The binder covers a mostly helical surface of the high frequency lysogenization protein HflD homolog from Gammaproteobacteria, where aromatic and aliphatic side chains lie among many positively charged ones. The binder is a helical miniprotein of 75 residues. All structures and effects described here come from a structural model, so they are plausible predictions that no experiment has checked.

Target sequence: MMQIIASEVPSLTVISPKYSQWEYQNLAMAGIAQCAYLVNSLANGGGASEYNLAASINPLLALNPRSVEDVYSSAANLGLGLRTLQNIFSNEKVRENTEVIRYTLGIMHLRGKLISNKRAQGILREKLQVIAPLDTLAALNSSDENEAERKLAAEQIYEQLADLYQDTISTLSYRIQVQGKIDNLKDKDIANRIRALLLAGIRSAVLWHQLGGRRWHLVFYRKRILLSVGNIRRKLISWV

Starting binder sequence: MDVEKDGKKLLKELKKSKNKEAIKKYGEFLRKYKSEFAGGESEEILDDIFDLDFSEEEAKENKEDFIKFLEKEYS

In silico complex, binder last:
């Protein structure tokens, strides 16, 4: 059975897992925070790179993953999310971090609402199967002659995901209110990216919860989360 | 304030509580003892965590998970 949103937790019983179970949970939390950060950045004119959009959205399009690594392709794709977690838990009073925290918690809450809604889950399962992943390699070859064609294809994917968000997540009893500059929020391309990122964030929240994540951990384990993020980041820059 | 005494009391109460009732009770405990557990200082995060509505299934999962925590810390 294909389980796009409410699938069972991927197995962590690989012979030599690269990360602890606690670290895998916090990698998934970084996936949420990465989406939340980009939503805030787009709303306020900070933009989002093609690479970071692909890295954040493609987990949503990973069908039947067998491990946490399969969801994200590489923990390196969560670098922005890991930095974001460090920032929001270390400097939570900074205005920008307050909004990122609100979006992160709202995405976690929307996960809870989605899990209780079989109609929305059914639509998501059906529609996500036929959407092709974004091309992360293309961000490295930006001088490509086919750049306009590639970017048009990406815009179509953002639009499909935004429509899907409106048909499913927007029908739930809770809505995230994105704050930002009115000109950005009225821009259709920016709005499409924001909705796609919110949907992708919910995908990471499903994984986070499946790995044992609970909202109350954010109160009790903030220091331990920061330590885990630091350990993961050191592993990413240390080759072994 | 005696976090161990209150934690043991809460553990007994949660085992008798309905799932959504348990969420309210452990939320009160977490707010009371936030300095014992949280590494940060943001009241806004705490309020956002505890003001969100829970489904019955979510409440069950959180209640069970928090009972396990209390058993490890204050059994």
């Amino acid at each position: 059975m294909m389980q796009i949103i409410a699938s069972e937790v991927p197995s962590l019983t690989v012979i030599s897992p690269k990360y602890s179970q606690w670290e895998y949970q916090n990698l998934a939390m970084a996936g949420i925070a990465q989406c939340a950060y980009l939503v805030n950045s787009l709303a306020n004119g900070g933009g989002a790179s093609e690479y970071n959009l692909a890295a954040s959205i493609n987990p949503l399009l990973a069908l039947n993953p067998r491990s946490v690594e399969d969801v994200y392709s590489s923990a390196a794709n969560l670098g922005l999310g890991l930095r974001t977690l460090q920032n929001i838990f270390s400097n939570e009073k900074v205005r920008e971090n307050t909004e990122v925290i609100r979006y992160t918690l709202g995405i976690m809450h929307l996960r809870g609402k989605l899990i209780s809604n079989k109609r929305a889950q059914g639509i998501l399962r059906e529609k996500l199967q036929v959407i092709a992943p974004l091309d992360t390699l293309a961000a490295l070859n930006s001088s490509d002659e086919n750049e306009a064609e590639r970017k048009l294809a990406a815009e179509q994917i953002y639009e499909q995901l935004a429509d899907l968000y409106q048909d499913t997540i927007s029908t739930l009893s809770y809505r995230i209110q994105v704050q930002g500059k009115i000109d950005n929020l009225k821009d259709k391309d920016i709005a499409n990216r924001i909705r796609a990122l919110l949907l992708a964030g919910i995908r990471s929240a499903v994984l986070w919860h499946q790995l044992g994540g609970r909202r109350w951990h954010l109160v009790f384990y903030r220091k331990r989360i920061l330590l885990s993020v630091g350990n993961i980041r050191r592993k990413l820059i240390s080759w072994v | 304030m005696d976090v161990e005494k209150d934690g043991k009391k809460l553990l007994k109460e949660l085992k008798k509580s309905k799932n959504k009732e348990a969420i309210k009770k452990y939320g009160e405990f977490l707010r009371k003892y936030k300095s014992e557990f949280a590494g940060g200082e943001s009241e806004e995060i705490l309020d956002d965590i505890f003001d969100l509505d829970f489904s019955e299934e979510e409440a069950k999962e959180n209640k069970e998970d928090f009972i396990k925590f209390l058993e490890k810390e204050y059994s």

In the starting design, binder helices 2 and 4 cover target W216 and F220, while helix 3 runs along target I101, R102, L105 and V219. The loop after helix 3 lies against target H109 and K113.

The predicted effect of F37Y on binding is neutral. In binder helix 2, either ring rests against target F220, so the added hydroxyl appears to be tolerated. Salt bridges form from binder E41 to target R222 and from binder D65 to target R214, while binder Y26 leaves target W216. The starting design remains the best so far.

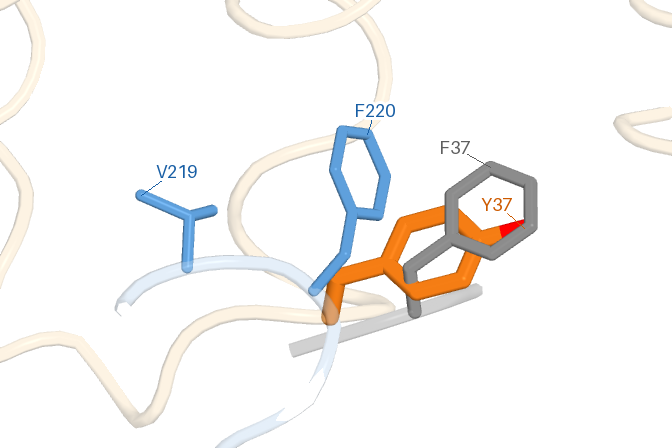
F37Y beside target V219 and F220, with the old side chain in gray, the new one in orange and target residues in blue. Dashes in these pictures mark polar contacts in a single prediction; the description keeps to bonds found in a majority of the models.

For the F66S variant, the computed result is a gain in binding over the starting design. F66 in helix 4 lies against target W216 and F220, whereas serine only grazes F220. The pose shifts: binder Y26 moves from W216 to F220, and binder E41 reaches target T98 and I101. The gain may come from this rearrangement, since the serine itself offers little contact. F66S is carried forward.

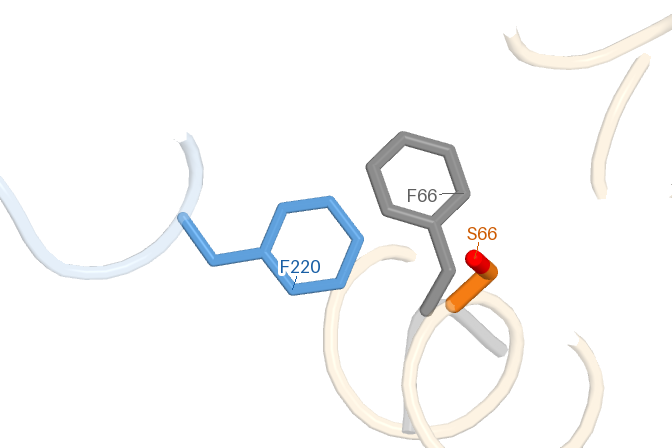
F66S near target F220, with the old binder laid onto the new pose.

The D53A form of the binder is predicted to grip the target far less tightly than the best design so far. D53, in the loop after helix 3, makes a salt bridge with target K113 and a backbone hydrogen bond to target R215. Alanine cannot pair with the lysine, and the variant has no reliable placement on the target, which suggests that the charge helps anchor the loop.

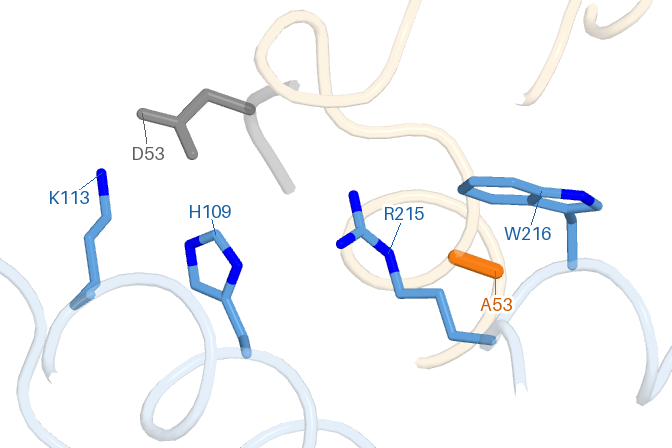
D53A laid onto the earlier design's pose, with target H109, K113, R215 and W216.

With L30A introduced, predicted affinity rises. L30 in helix 2 touches target V219, while alanine makes no lasting contact. Binder D48 gains a backbone hydrogen bond to target R215, although binder E41 leaves target T98 and I101, and binder L46 leaves V219. A smaller side chain may let the helices settle differently. The best design so far is now L30A+F66S.

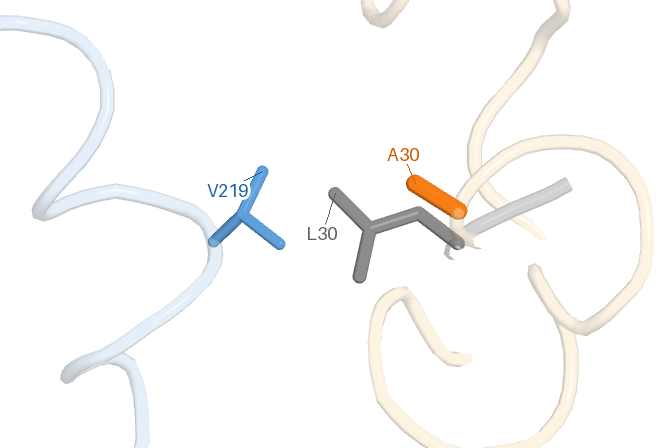
L30A beside target V219.

The modelled effect of D53F on binding is strongly negative. In the best design so far, the aspartate hydrogen-bonds to target H109 as well as pairing with K113. A phenyl ring can replace neither polar interaction, and no dependable bound arrangement emerges. Hydrophobic bulk seems to serve this position no better than alanine does.

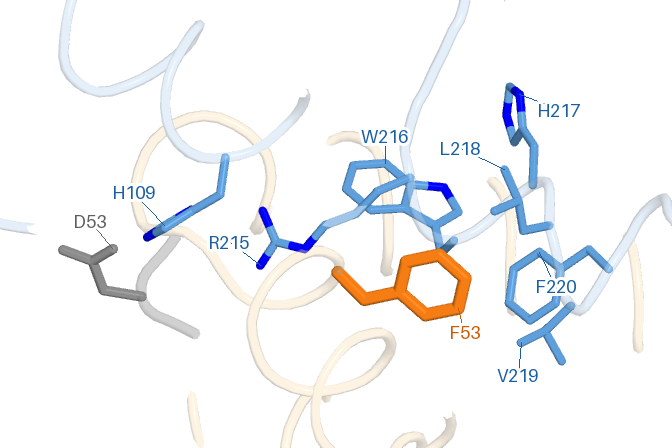
D53F laid onto the earlier design's pose, with target H109 and R215 through F220.

For Y26R, the prediction is a large loss of binding. Y26 in helix 2 leans on target F220, and arginine reaches both W216 and F220. Elsewhere, binder D48, D53 and F54 lose contacts with target L105, H109 and W216, respectively. New packing of binder F29 and F37 on F220 does not compensate. A positive charge may be poorly suited to this already basic surface.

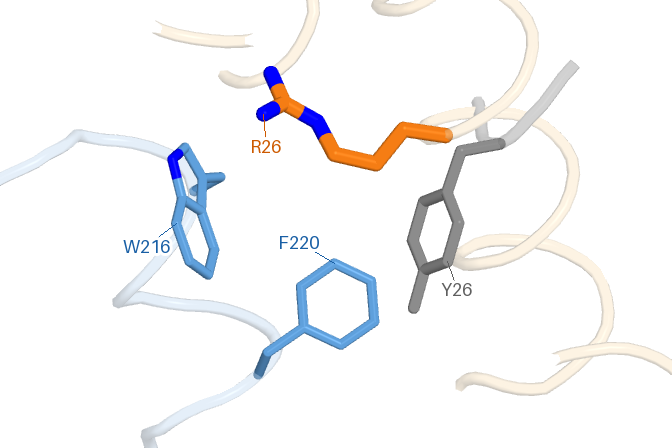
Y26R with target W216 and F220.

The E61K variant is expected to hold the target less tightly. E61 in helix 4 forms a salt bridge with target R214 and touches W216. Lysine still lies against both, but the salt bridge is gone, as is the hydrogen bond from binder D53 to target H109. Reversing the charge beside an arginine is the likely cost.

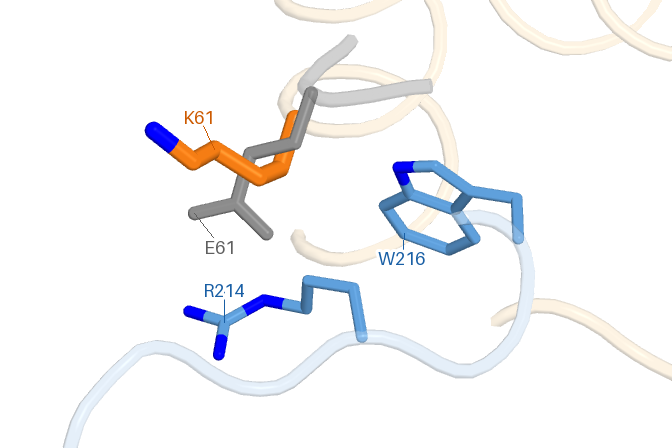
E61K with target R214 and W216.

With F37G introduced, computed affinity holds steady. The ring in helix 2 contacts target V219 in the best design so far, and glycine keeps no stable contact. Together with the tyrosine variant, this suggests that the side chain contributes little on balance. The best design so far keeps F37.

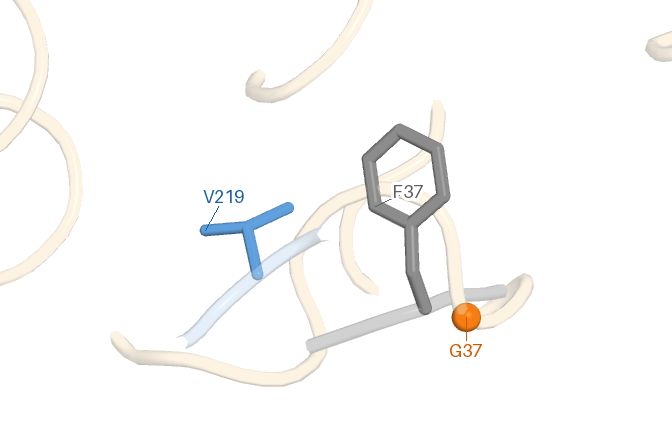
F37G next to target V219.

The effect of I45D on predicted binding is negative. I45 in helix 3 sits against target I101, whereas aspartate meets L105. Nearby, binder D48 loses its contacts with target R102 and L105, and binder I49 loses its backbone hydrogen bond to target R215. A carboxylate is costly to shield from water, which probably makes it a poor match for this aliphatic patch despite the basic residues around it.

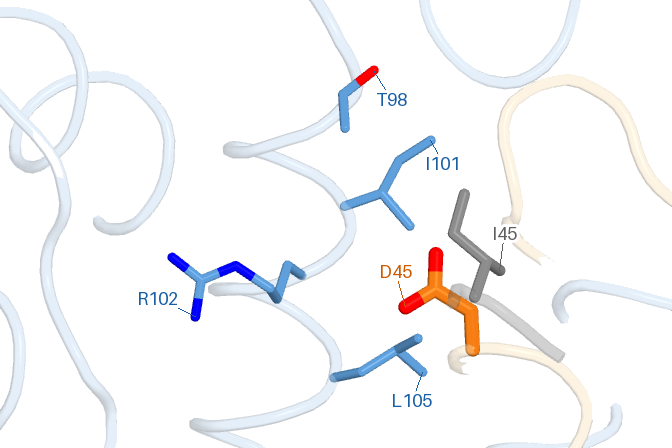
I45D among target T98, I101, R102 and L105.

For the D53H variant, modelled binding falls far below that of the best design so far. Histidine only brushes target H109 and makes no salt bridge with K113. Binder D48 and I49 also lose their backbone hydrogen bonds to target R215, so the disturbance extends into helix 3. A polar side chain without the negative charge appears insufficient.

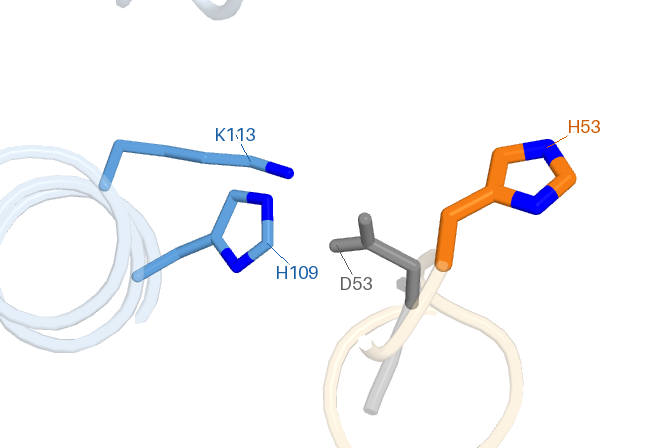
D53H with target H109 and K113.

The A38S form is predicted to bind about as tightly as the best design so far. This residue, in the loop after helix 2, hydrogen-bonds to target R222 through its backbone. Serine keeps that bond, which presumably explains why the extra hydroxyl matters so little. The substitution is not kept.

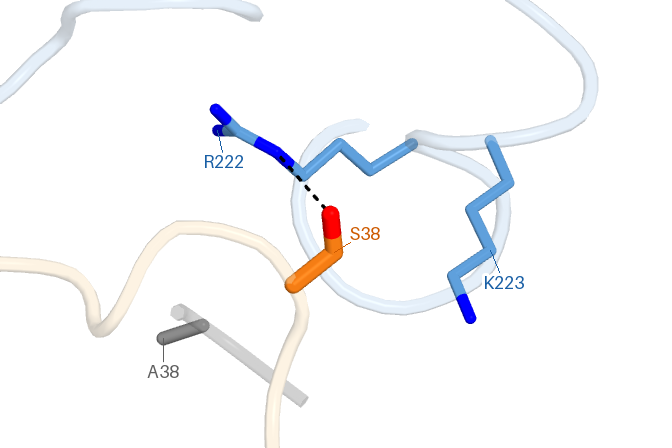
A38S near target R222 and K223, with the old binder laid onto the new pose.

With D53Y in place, expected affinity drops sharply. The model finds no trustworthy pose, so no new contacts can be assigned. Tyrosine has a hydroxyl for hydrogen bonding, but like the other replacements here it lacks the charge that pairs aspartate with target K113.

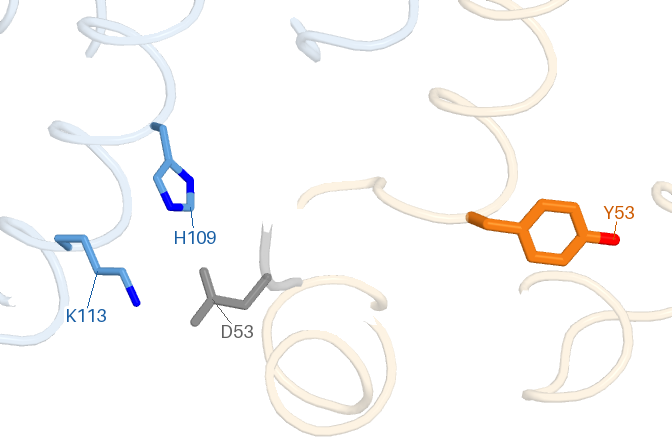
D53Y laid onto the earlier design's pose, with target H109 and K113.

The computed effect of E44D on binding is neutral. E44 in helix 3 rests against target R102, and the shorter aspartate hardly reaches it. That contact seems dispensable, although both residues are acidic and the value of the charge is left untested. L30A+F66S remains the best design so far.

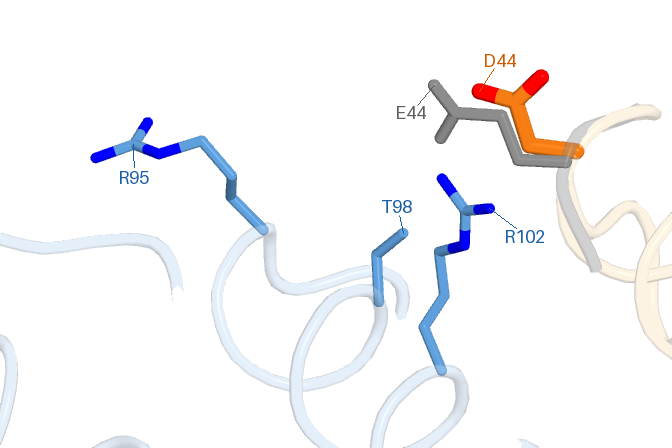
E44D with target R95, T98 and R102.

For E41Y, the result is a gain in predicted binding. E41, in the loop before helix 3, forms a salt bridge with target R222. Tyrosine gives up that pairing but nestles among target V94, L218, V219 and R222, and hydrogen-bonds to the backbone of L218. A ring with a polar tip plausibly suits this largely nonpolar site.

Binder F29 and A30 also come against target F220, and binder Y26 against W216. Binder D53 loses its hydrogen bond to target H109, and binder E61 its contacts with target R214 and W216, so these appear not to be essential. The best design so far becomes L30A+E41Y+F66S.

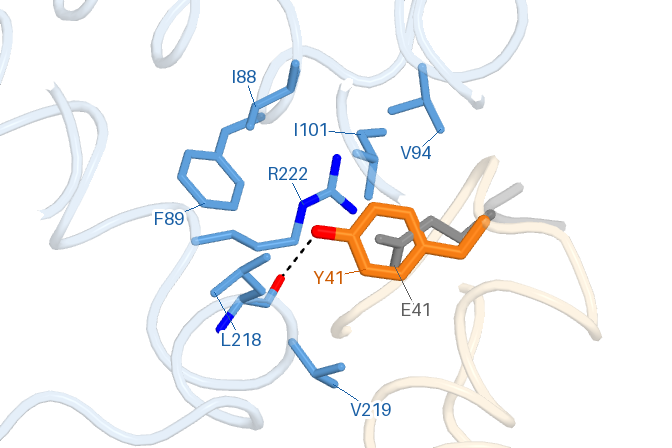
E41Y with surrounding target residues, including V94, L218, V219 and R222.

The E58K form of the binder is modelled to grip the target much more weakly. E58 in helix 4 makes a salt bridge with target R111, while lysine loses it and sits close to target R215. Exchanging attraction for repulsion probably explains the loss, which a restored salt bridge between binder E61 and target R214 does not offset.

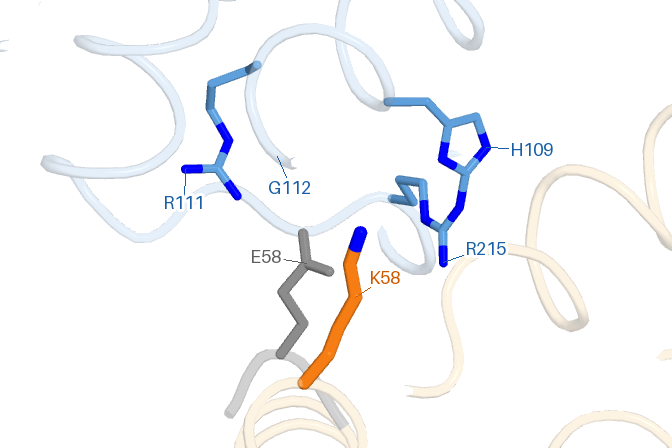
E58K with target H109, R111, G112 and R215.

With D48K introduced, predicted affinity falls steeply. D48 in helix 3 pairs with target R102 and touches L105. Lysine makes a backbone hydrogen bond to target R215 but brings its positive charge near R102, the likely source of the penalty. Binder E44 takes up a salt bridge with R102, yet binder Y26, F37 and G39 lose contacts farther along the interface.

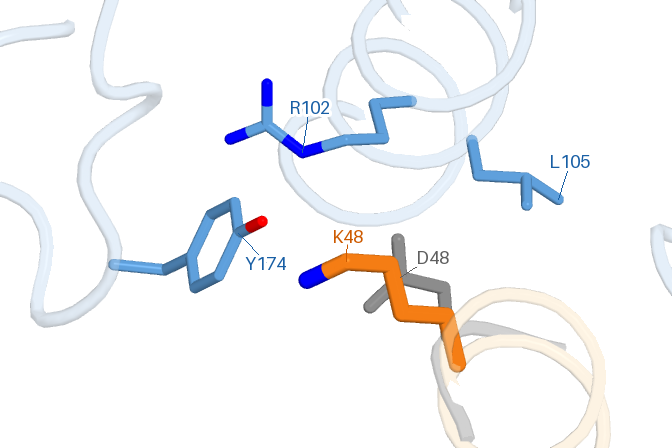
D48K with target R102, L105 and Y174.

The effect of S66F on computed binding is positive. Serine in helix 4 touches target W216, and the restored phenylalanine covers both W216 and F220. Binder L52 gains contacts with target Y174 and R215, and binder A38 with target V219, while binder I49 and F50 leave W216 and binder Y26 leaves F220. S66F is kept, undoing the earlier F66S. Because L30A and E41Y were added in between, the preferred residue here seems to depend on the rest of the interface, though no variant shows which substitution changes the preference.

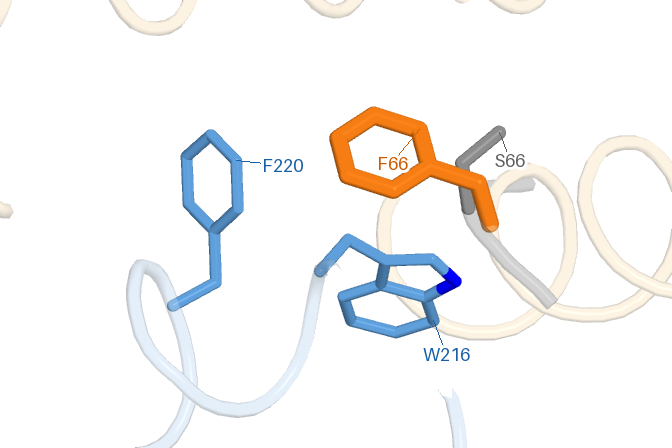
S66F against target W216 and F220.

The best design overall is L30A+E41Y, which has a confidently modelled interface and is predicted to bind far better than the starting design.

Final binder sequence: MDVEKDGKKLLKELKKSKNKEAIKKYGEFARKYKSEFAGGYSEEILDDIFDLDFSEEEAKENKEDFIKFLEKEYS

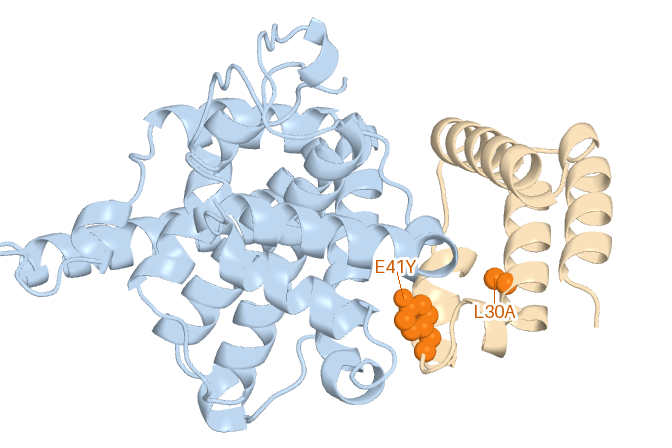
The final complex, with the target in pale blue, the binder in pale orange and the side chains that differ from the start as orange spheres.

Against this target, the predictions favor a binder with hydrophobic packing bordered by well-placed acids. The clearest preference is for aspartate at binder position 53, facing target K113, where small, aromatic and polar replacements all fare far worse. Binder D48 facing target R102 and binder E58 facing target R111 are also best kept acidic, as is binder E61 to a lesser degree, although only lysine was tried at these positions.

For packing, the predictions favor tyrosine at binder position 41 beside target V94, L218 and V219, isoleucine at 45 against target I101, and tyrosine at 26 by target W216 and F220. Alanine is preferred to leucine at binder position 30, and phenylalanine to serine at 66 once A30 and Y41 are present. Binder positions 37, 38 and 44 tolerate the substitutions tried. The changes to avoid in the binder are loss of the acid at 53, positive charge at 26, 48, 58 or 61, and an acid at 45.